The target is the copper resistance protein CopZ from Gemmatimonadota.

Target sequence: MERITLKVSGMSCGHCVQAVRKAITAVEGATLEQLAIGSATVAYDPSRTTVGALIEAVGDAGYDAQEVT

Starting antibody Fv, numbered sequentially along its heavy (H:) and light (L:) chains: VH: QVQLVQSGAEVKKPGSSVKVSCKASGGSFDASRVSWVRQAPGQGLEWMGWIVPISGKTNYAQKFQGRVIITADESSNTAYMELNSLKSEDTAVYYCAKRVREYVYSNGKYVYVTYTIWGQGTMVTVSS VL: DIVLTQTPLSLPVSLGDQASISCRSSQSLLDSNGDTYLHWYLQKPGQSPKLLIYKASNRASGVPDRFSGSGSGTDFTLKISRVEAEDLGVYFCSQTLPNRAETFGAGTKLELK

Here is the predicted structure of the unmutated complex.
Amino acid sequence: MERITLKVSGMSCGHCVQAVRKAITAVEGATLEQLAIGSATVAYDPSRTTVGALIEAVGDAGYDAQEVT
Amino acid sequence: QVQLVQSGAEVKKPGSSVKVSCKASGGSFDASRVSWVRQAPGQGLEWMGWIVPISGKTNYAQKFQGRVIITADESSNTAYMELNSLKSEDTAVYYCAKRVREYVYSNGKYVYVTYTIWGQGTMVTVSS
Amino acid sequence: DIVLTQTPLSLPVSLGDQASISCRSSQSLLDSNGDTYLHWYLQKPGQSPKLLIYKASNRASGVPDRFSGSGSGTDFTLKISRVEAEDLGVYFCSQTLPNRAETFGAGTKLELK
């Protein structure tokens, strides 16, 4: 399990938070650890998924995400 | 397996509005966006916009900004596209579509695939 | 908006021929995440578009291996190694670069000579 933090642009309301939560929890091999306005912390299994897939899932929910070291 | 089922064909007069529905069956939209794409007879595909049903967030193509309203009702698993001030050029088949994730055997991972699930299309004819 | 230019617009073939369709983008379709957001669809008369290739070179589930996609950046090619009757129809390239308006090429009609 590796851990990353995503900076998520455009999160300003409860519906935004719910959409991002649902998007990340749908990714196989990922566990959402923390979610706040503008930020998500995700634990993931690099043999099952990638940071790119997590960013794309958030993008499919309509928000821009990028990895923060 | 999610399927997208659209409302039936419509005949409209210029200046009126049309609202096409797209219902997810056998599942839900989840957190992902639903896009609307149209195709005039004998012509190519044209992206109109998308909605994320869970949040209501939308993005419209500039050509349709101000005339299109895309909405969703998460409780009924239905998205809607309303096009106002219809003209004869709006005669087209209107499709809804959504992305899926697929398992890629070569690397053992799920990846997002672009629009794989399409509705059957809704013919809208605008004539006087 | 990103413009996708397909060539040719019409491609007459005989069954068994190799076919090649080009799509050129006005801007790079390579995203910072390393993926290239160029896709190919086939549409048969009276049907919805069917995804063939996603992210430049990946065949969608159930698509025969006679279809292949290649290219990078702005220049992309769809190849059919041996055309079958079921392959006839209109082919579209499409781009879905994140945070951009999505666009389609004008289409290439694959038809019998």

All structures and binding outcomes here are computed by a model rather than measured.

## Variant 1: H:R99K and L:Y37D

Problem: Predicted gain, loss or no change from H:R99K in CDR-H3 with L:Y37D in CDR-L1?

Solution: No change, so the starting design remains the working design. Lysine keeps arginine's salt bridge to the target's D60 (target residues carry no prefix). L:Y37 lies against E56 and hydrogen-bonds to it, whereas aspartate makes no lasting contact. A new contact between L:N33 and I55 may offset that loss.

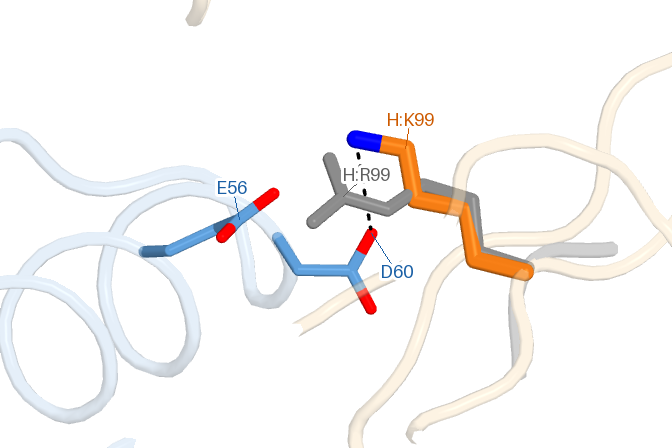
H:R99K near E56 and D60, with the old side chain gray, the new one orange and target residues blue. Here and below, any dashes link polar atoms that lie close in one sampled model; only those that persist from model to model count as bonds in the text.

## Variant 2: L:N99S

Problem: Assess whether L:N99S, in CDR-L3, damages predicted binding.

Solution: It doesn't; modelled binding is stable, and the working design stays. Serine gives up asparagine's close fit against D64 but keeps the hydrogen bond. A small polar side chain seems sufficient in this pose.

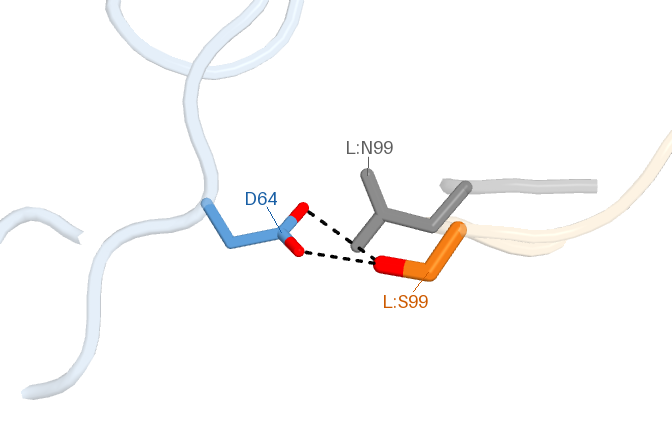
L:N99S beside D64.

## Variant 3: H:N107P

Problem: Claim: the CDR-H3 variant H:N107P and the working design are predicted to bind about equally. True or false?

Solution: True, about equally, and the change is not kept. Asparagine only grazes S47, and proline has no persistent contact, so there is probably little to lose.

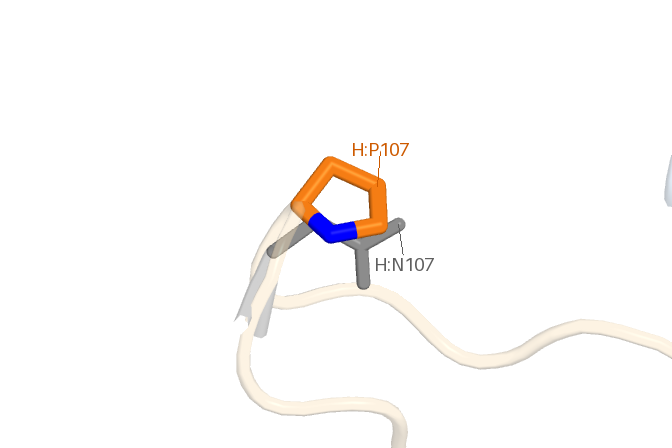
H:N107P, with no target residue close enough to draw.

## Variant 4: H:S55P and L:K55H

Problem: If we swap in H:S55P in CDR-H2 and L:K55H in CDR-L2, does the modelled hold on the target differ?

Solution: Yes, it is predicted to weaken, and both changes are dropped. H:S55 rests against H15, and L:K55 forms a salt bridge with E56. The variant cannot be placed reliably on the target. Proline may constrain the loop, and the mostly neutral histidine is a poor partner for glutamate, but their effects cannot be separated.

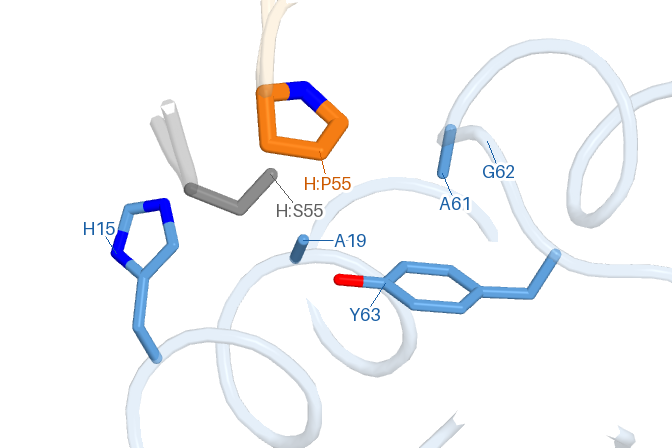
H:S55P among H15, A19, A61, G62 and Y63.

## Variant 5: H:S28R

Problem: Does H:S28R, in CDR-H1, bring a predicted gain, loss or no change?

Solution: A loss, so serine stays. It has no lasting target contact, yet arginine leaves the binding pose uncertain. Repulsion from nearby K22 is conceivable, but the contacts do not explain this result.

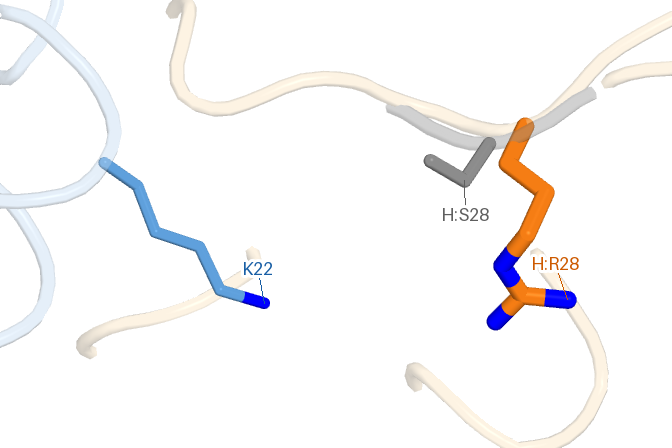
H:S28R near K22.

## Variant 6: H:Y112R

Problem: Assess whether H:Y112R, in CDR-H3, harms computed binding.

Solution: It doesn't; predicted binding improves greatly, and this becomes the working design. Tyrosine lies across E56, A57 and D60 on a target helix, whereas arginine contacts A53 and the pose shifts. H:R101 trades its hydrogen bond to the A26 backbone for salt bridges with E56 and D60. H:S32 also meets D60, while H:R33 loses its salt bridge there. Removing the ring plausibly opens this acidic patch to better partners.

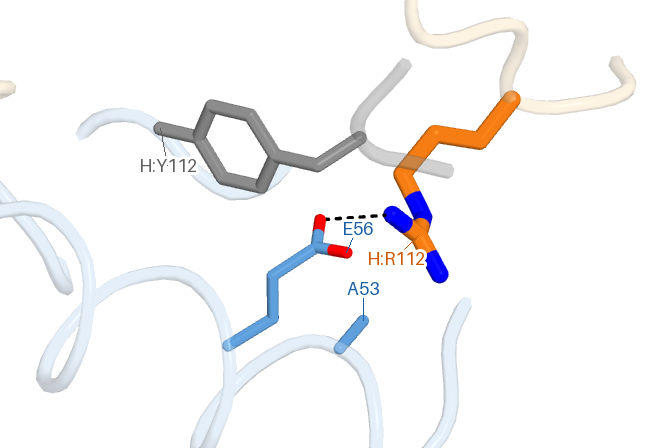
H:Y112R near A53 and E56, with the old binder laid onto the new pose.

## Variant 7: H:K57Q

Problem: Claim: the CDR-H2 change H:K57Q leaves expected binding about the same. True or false?

Solution: False; the variant is predicted to bind far worse and is discarded. Lysine lies against G62 and hydrogen-bonds to its backbone, while glutamine yields no dependable pose. G62 follows the end of a helix, where exposed carbonyls often welcome a positive charge. Glutamine may lack both the charge and the reach.

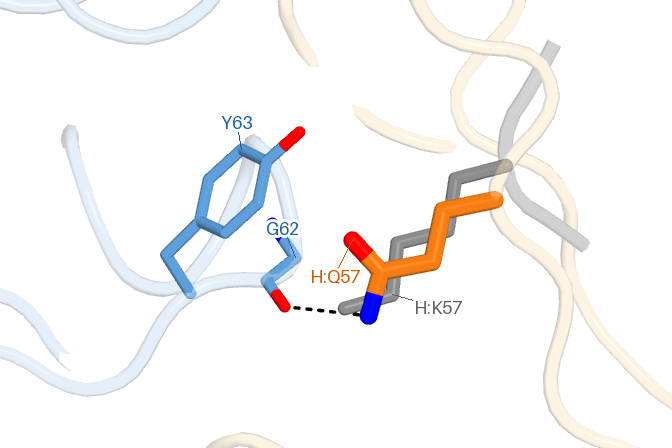
H:K57Q beside G62 and Y63.

## Variant 8: H:S55D and H:T114S

Problem: With H:S55D in CDR-H2 and H:T114S in CDR-H3, does the modelled binder hold on any differently?

Solution: Yes, it is predicted to hold on better, and both changes join the working design. H:S55 only brushes H15, A19 and Y63, whereas aspartate settles against H15 and hydrogen-bonds to Y63. H:S114 turns threonine's faint contact with E56 into a hydrogen bond, and H:R99 gains a salt bridge to E56. Both new side chains find suitable polar partners, so neither earns the credit alone.

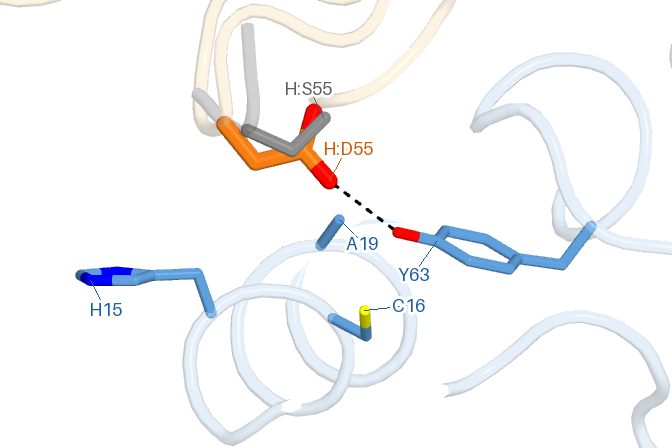
H:S55D among H15, C16, A19 and Y63.

## Variant 9: H:A31T and L:N99L

Problem: Predicted gain, loss or no change from H:A31T in CDR-H1 with L:N99L in CDR-L3?

Solution: A large loss, and neither is kept. Threonine touches K22 and A23 just as alanine does. L:N99, however, now hydrogen-bonds to D64 and the G62 backbone, and its own backbone bonds to that of G59. Leucine still sits against G62, Y63 and D64 but makes none of these bonds. That is the likelier cause, though threonine may contribute.

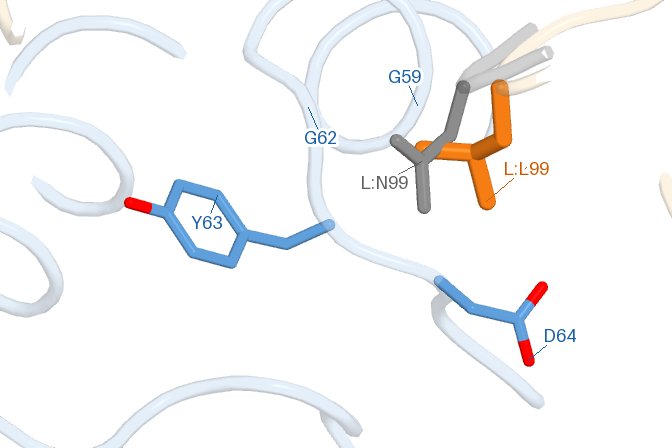
L:N99L among G59, G62, Y63 and D64.

## Variant 10: H:D30G

Problem: Assess whether H:D30G, in CDR-H1, damages modelled binding.

Solution: It doesn't; predicted binding improves, and glycine enters the working design. Aspartate presses against A26, whereas glycine only skims K22. H:R33 regains its salt bridge to D60, while H:R101 loses its bridge to E56. Removing a charge from beside a nonpolar alanine, or freeing the backbone, may let the loop settle better.

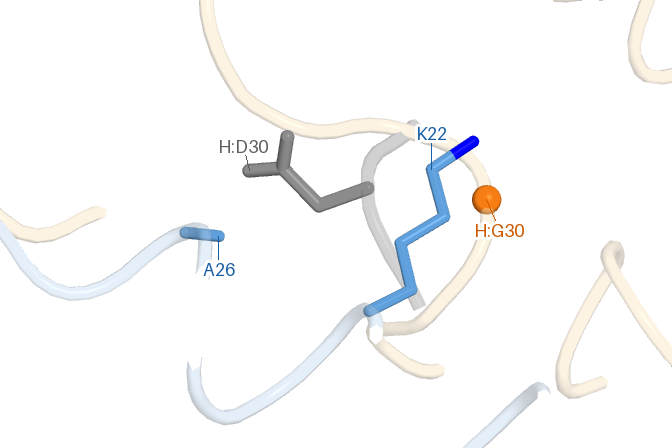
H:D30G near K22 and A26.

## Variant 11: H:R33Q

Problem: Claim: the CDR-H1 variant H:R33Q is expected to bind about as well as the working design. True or false?

Solution: False; its predicted binding is far worse, so arginine stays. H:R33 holds D60 through a salt bridge and a hydrogen bond between their backbones. With glutamine, the model finds no reliable pose. Glutamine could in principle keep the backbone bond, which points to the missing charge.

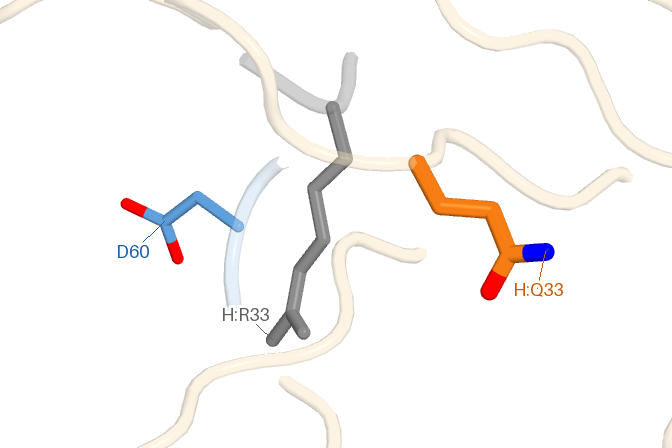
H:R33Q beside D60.

## Variant 12: L:D31W and L:A60L

Problem: If we swap in L:D31W in CDR-L1 and L:A60L in CDR-L2, does the predicted grip change?

Solution: Yes, the modelled grip improves, and both are carried forward. Aspartate makes only slight contact with I55, whereas tryptophan lies against D64, and neighbouring L:S32 gains a hydrogen bond to the A65 backbone. Position L:60 has no steady contact before or after. Replacing a negative charge near D64 with a broad ring is the more plausible benefit, but it is not tested alone.

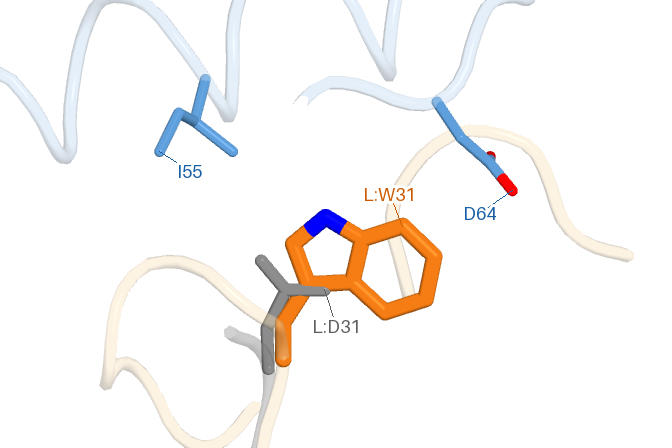
L:D31W near I55 and D64.

## Variant 13: H:R101Y and L:N99L

Problem: Do H:R101Y in CDR-H3 and L:N99L in CDR-L3 give a predicted gain, loss or no change?

Solution: A large loss, leaving the working design as it is. Tyrosine exchanges arginine's hydrogen bond to the A26 backbone for one to D60, and the H:R33 salt bridge to D60 disappears. Leucine again forfeits the bonds to G59, G62 and D64. Its presence in variant 9 too strengthens the case against it, without clearing tyrosine.

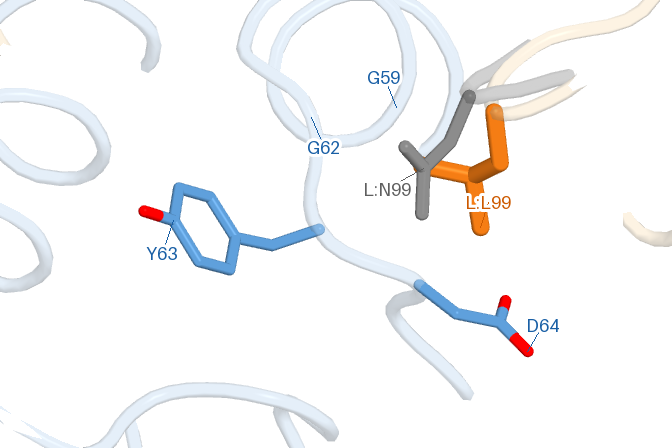
L:N99L beside G59, G62, Y63 and D64.

## Variant 14: H:R112Y

Problem: Assess whether H:R112Y, which restores the original CDR-H3 residue, damages predicted binding.

Solution: It does; modelled binding suffers badly, and arginine is retained. By now H:R112 forms a salt bridge with E28 and a hydrogen bond to the R48 backbone. Tyrosine abandons both and returns to E56, A57 and D60, while H:S114 loses its bond to E56. As in variant 6, the ring seems to obstruct better polar pairings on this helix.

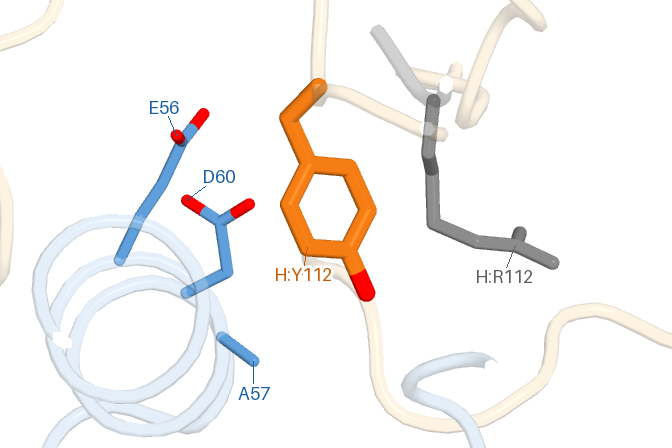
H:R112Y near E56, A57 and D60, with the old binder laid onto the new pose.

## Variant 15: H:R33Y

Problem: Claim: the CDR-H1 variant H:R33Y matches the working design in computed binding. True or false?

Solution: False; it is predicted to bind far worse and is set aside. Arginine pairs with D60, while tyrosine, like glutamine, leaves the pose unresolved. Both replacements can hydrogen-bond but are neutral, suggesting that this pose depends on a positive charge here.

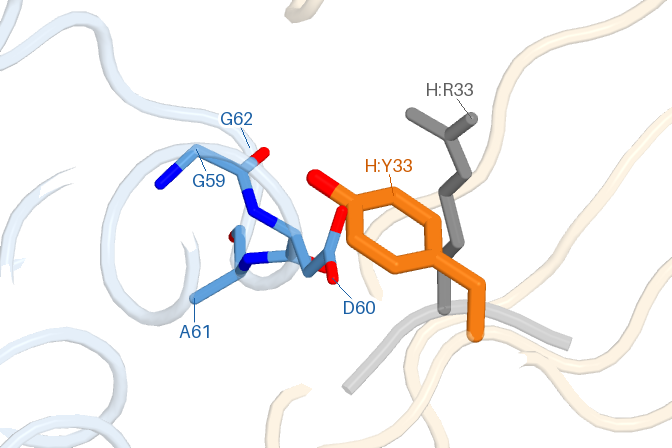
H:R33Y near G59, D60, A61 and G62, with the variant laid onto the earlier design's pose.

## Variant 16: L:N99R

Problem: If we swap in L:N99R in CDR-L3, does the modelled binder hold on any differently?

Solution: Yes, it is predicted to lose much of its hold, so asparagine stays. L:N99 nestles against G59, G62 and Y63 and bonds to D64, whereas arginine gives no trustworthy pose. Its charge might suit D64, but it is probably too long. With serine tolerated in the earlier pose and leucine disfavored, this site appears to prefer small polar residues.

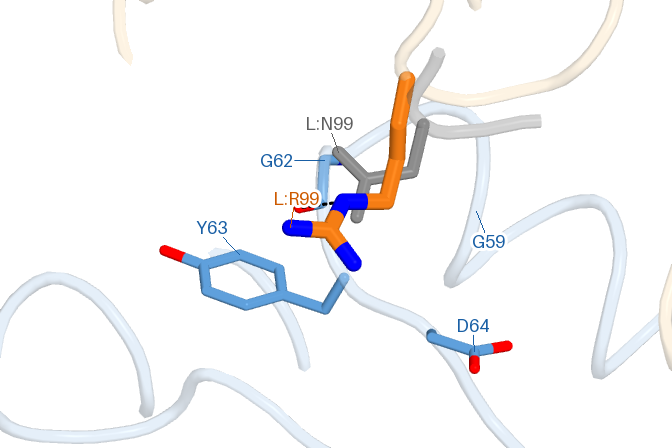
L:N99R among G59, G62, Y63 and D64.

## Variant 17: L:R100K

Problem: Predicted gain, loss or no change from L:R100K in CDR-L3?

Solution: A large loss, and the change is dropped. Arginine forms a salt bridge with D64, while lysine makes no lasting target contact. The charge is the same, so arginine's reach and broad bonding group probably matter.

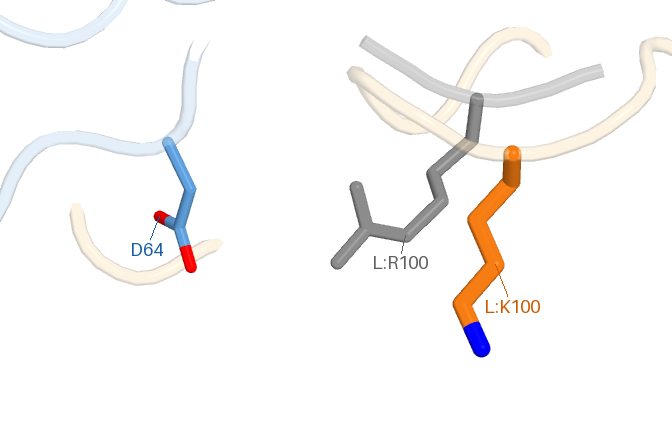
L:R100K beside D64.

## What this target wants

The best design is variant 12, which carries H:D30G, H:S55D, H:Y112R, H:T114S, L:D31W and L:A60L. It is predicted to bind far better than the starting design, with a confidently modelled interface.

Final sequence: VH: QVQLVQSGAEVKKPGSSVKVSCKASGGSFGASRVSWVRQAPGQGLEWMGWIVPIDGKTNYAQKFQGRVIITADESSNTAYMELNSLKSEDTAVYYCAKRVREYVYSNGKYVRVSYTIWGQGTMVTVSS VL: DIVLTQTPLSLPVSLGDQASISCRSSQSLLWSNGDTYLHWYLQKPGQSPKLLIYKASNRLSGVPDRFSGSGSGTDFTLKISRVEAEDLGVYFCSQTLPNRAETFGAGTKLELK

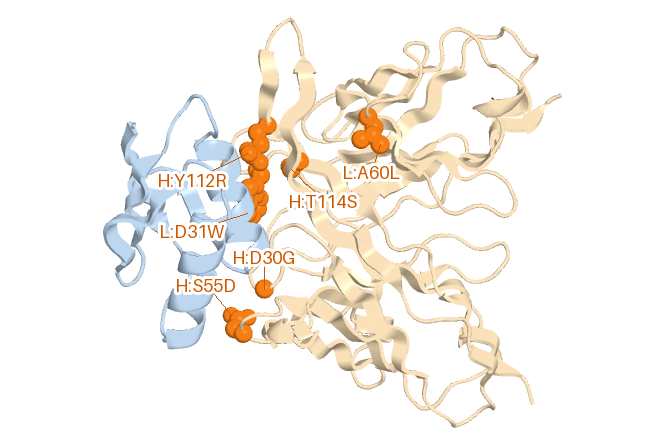
The whole final complex, with the target pale blue, the binder pale orange and side chains that differ from the start as orange spheres.

The predictions favor positive side chains facing the target's acidic residues: H:R33 at D60, H:R99 at E56 and D60, L:K55 at E56, H:R112 at E28 and L:R100 at D64. Lysine appears acceptable at H:99 in the starting pose, but L:100 prefers arginine.

Around the G59 to D64 stretch, they favor well-fitted hydrogen bonding from H:K57 and a small polar residue at L:99. H:D55 at Y63, H:S114 at E56 and L:W31 against D64 accompany predicted gains, though each arrives with another change. On the helix bearing K22, the modelled contacts are largely nonpolar, through H:A31 and H:I54, and glycine is preferred to aspartate at H:30.

The predictions argue against neutral replacements at H:33 and H:57, tyrosine at H:112, arginine at H:28 or L:99, and probably leucine at L:99. H:S55P with L:K55H is also disfavored as a pair.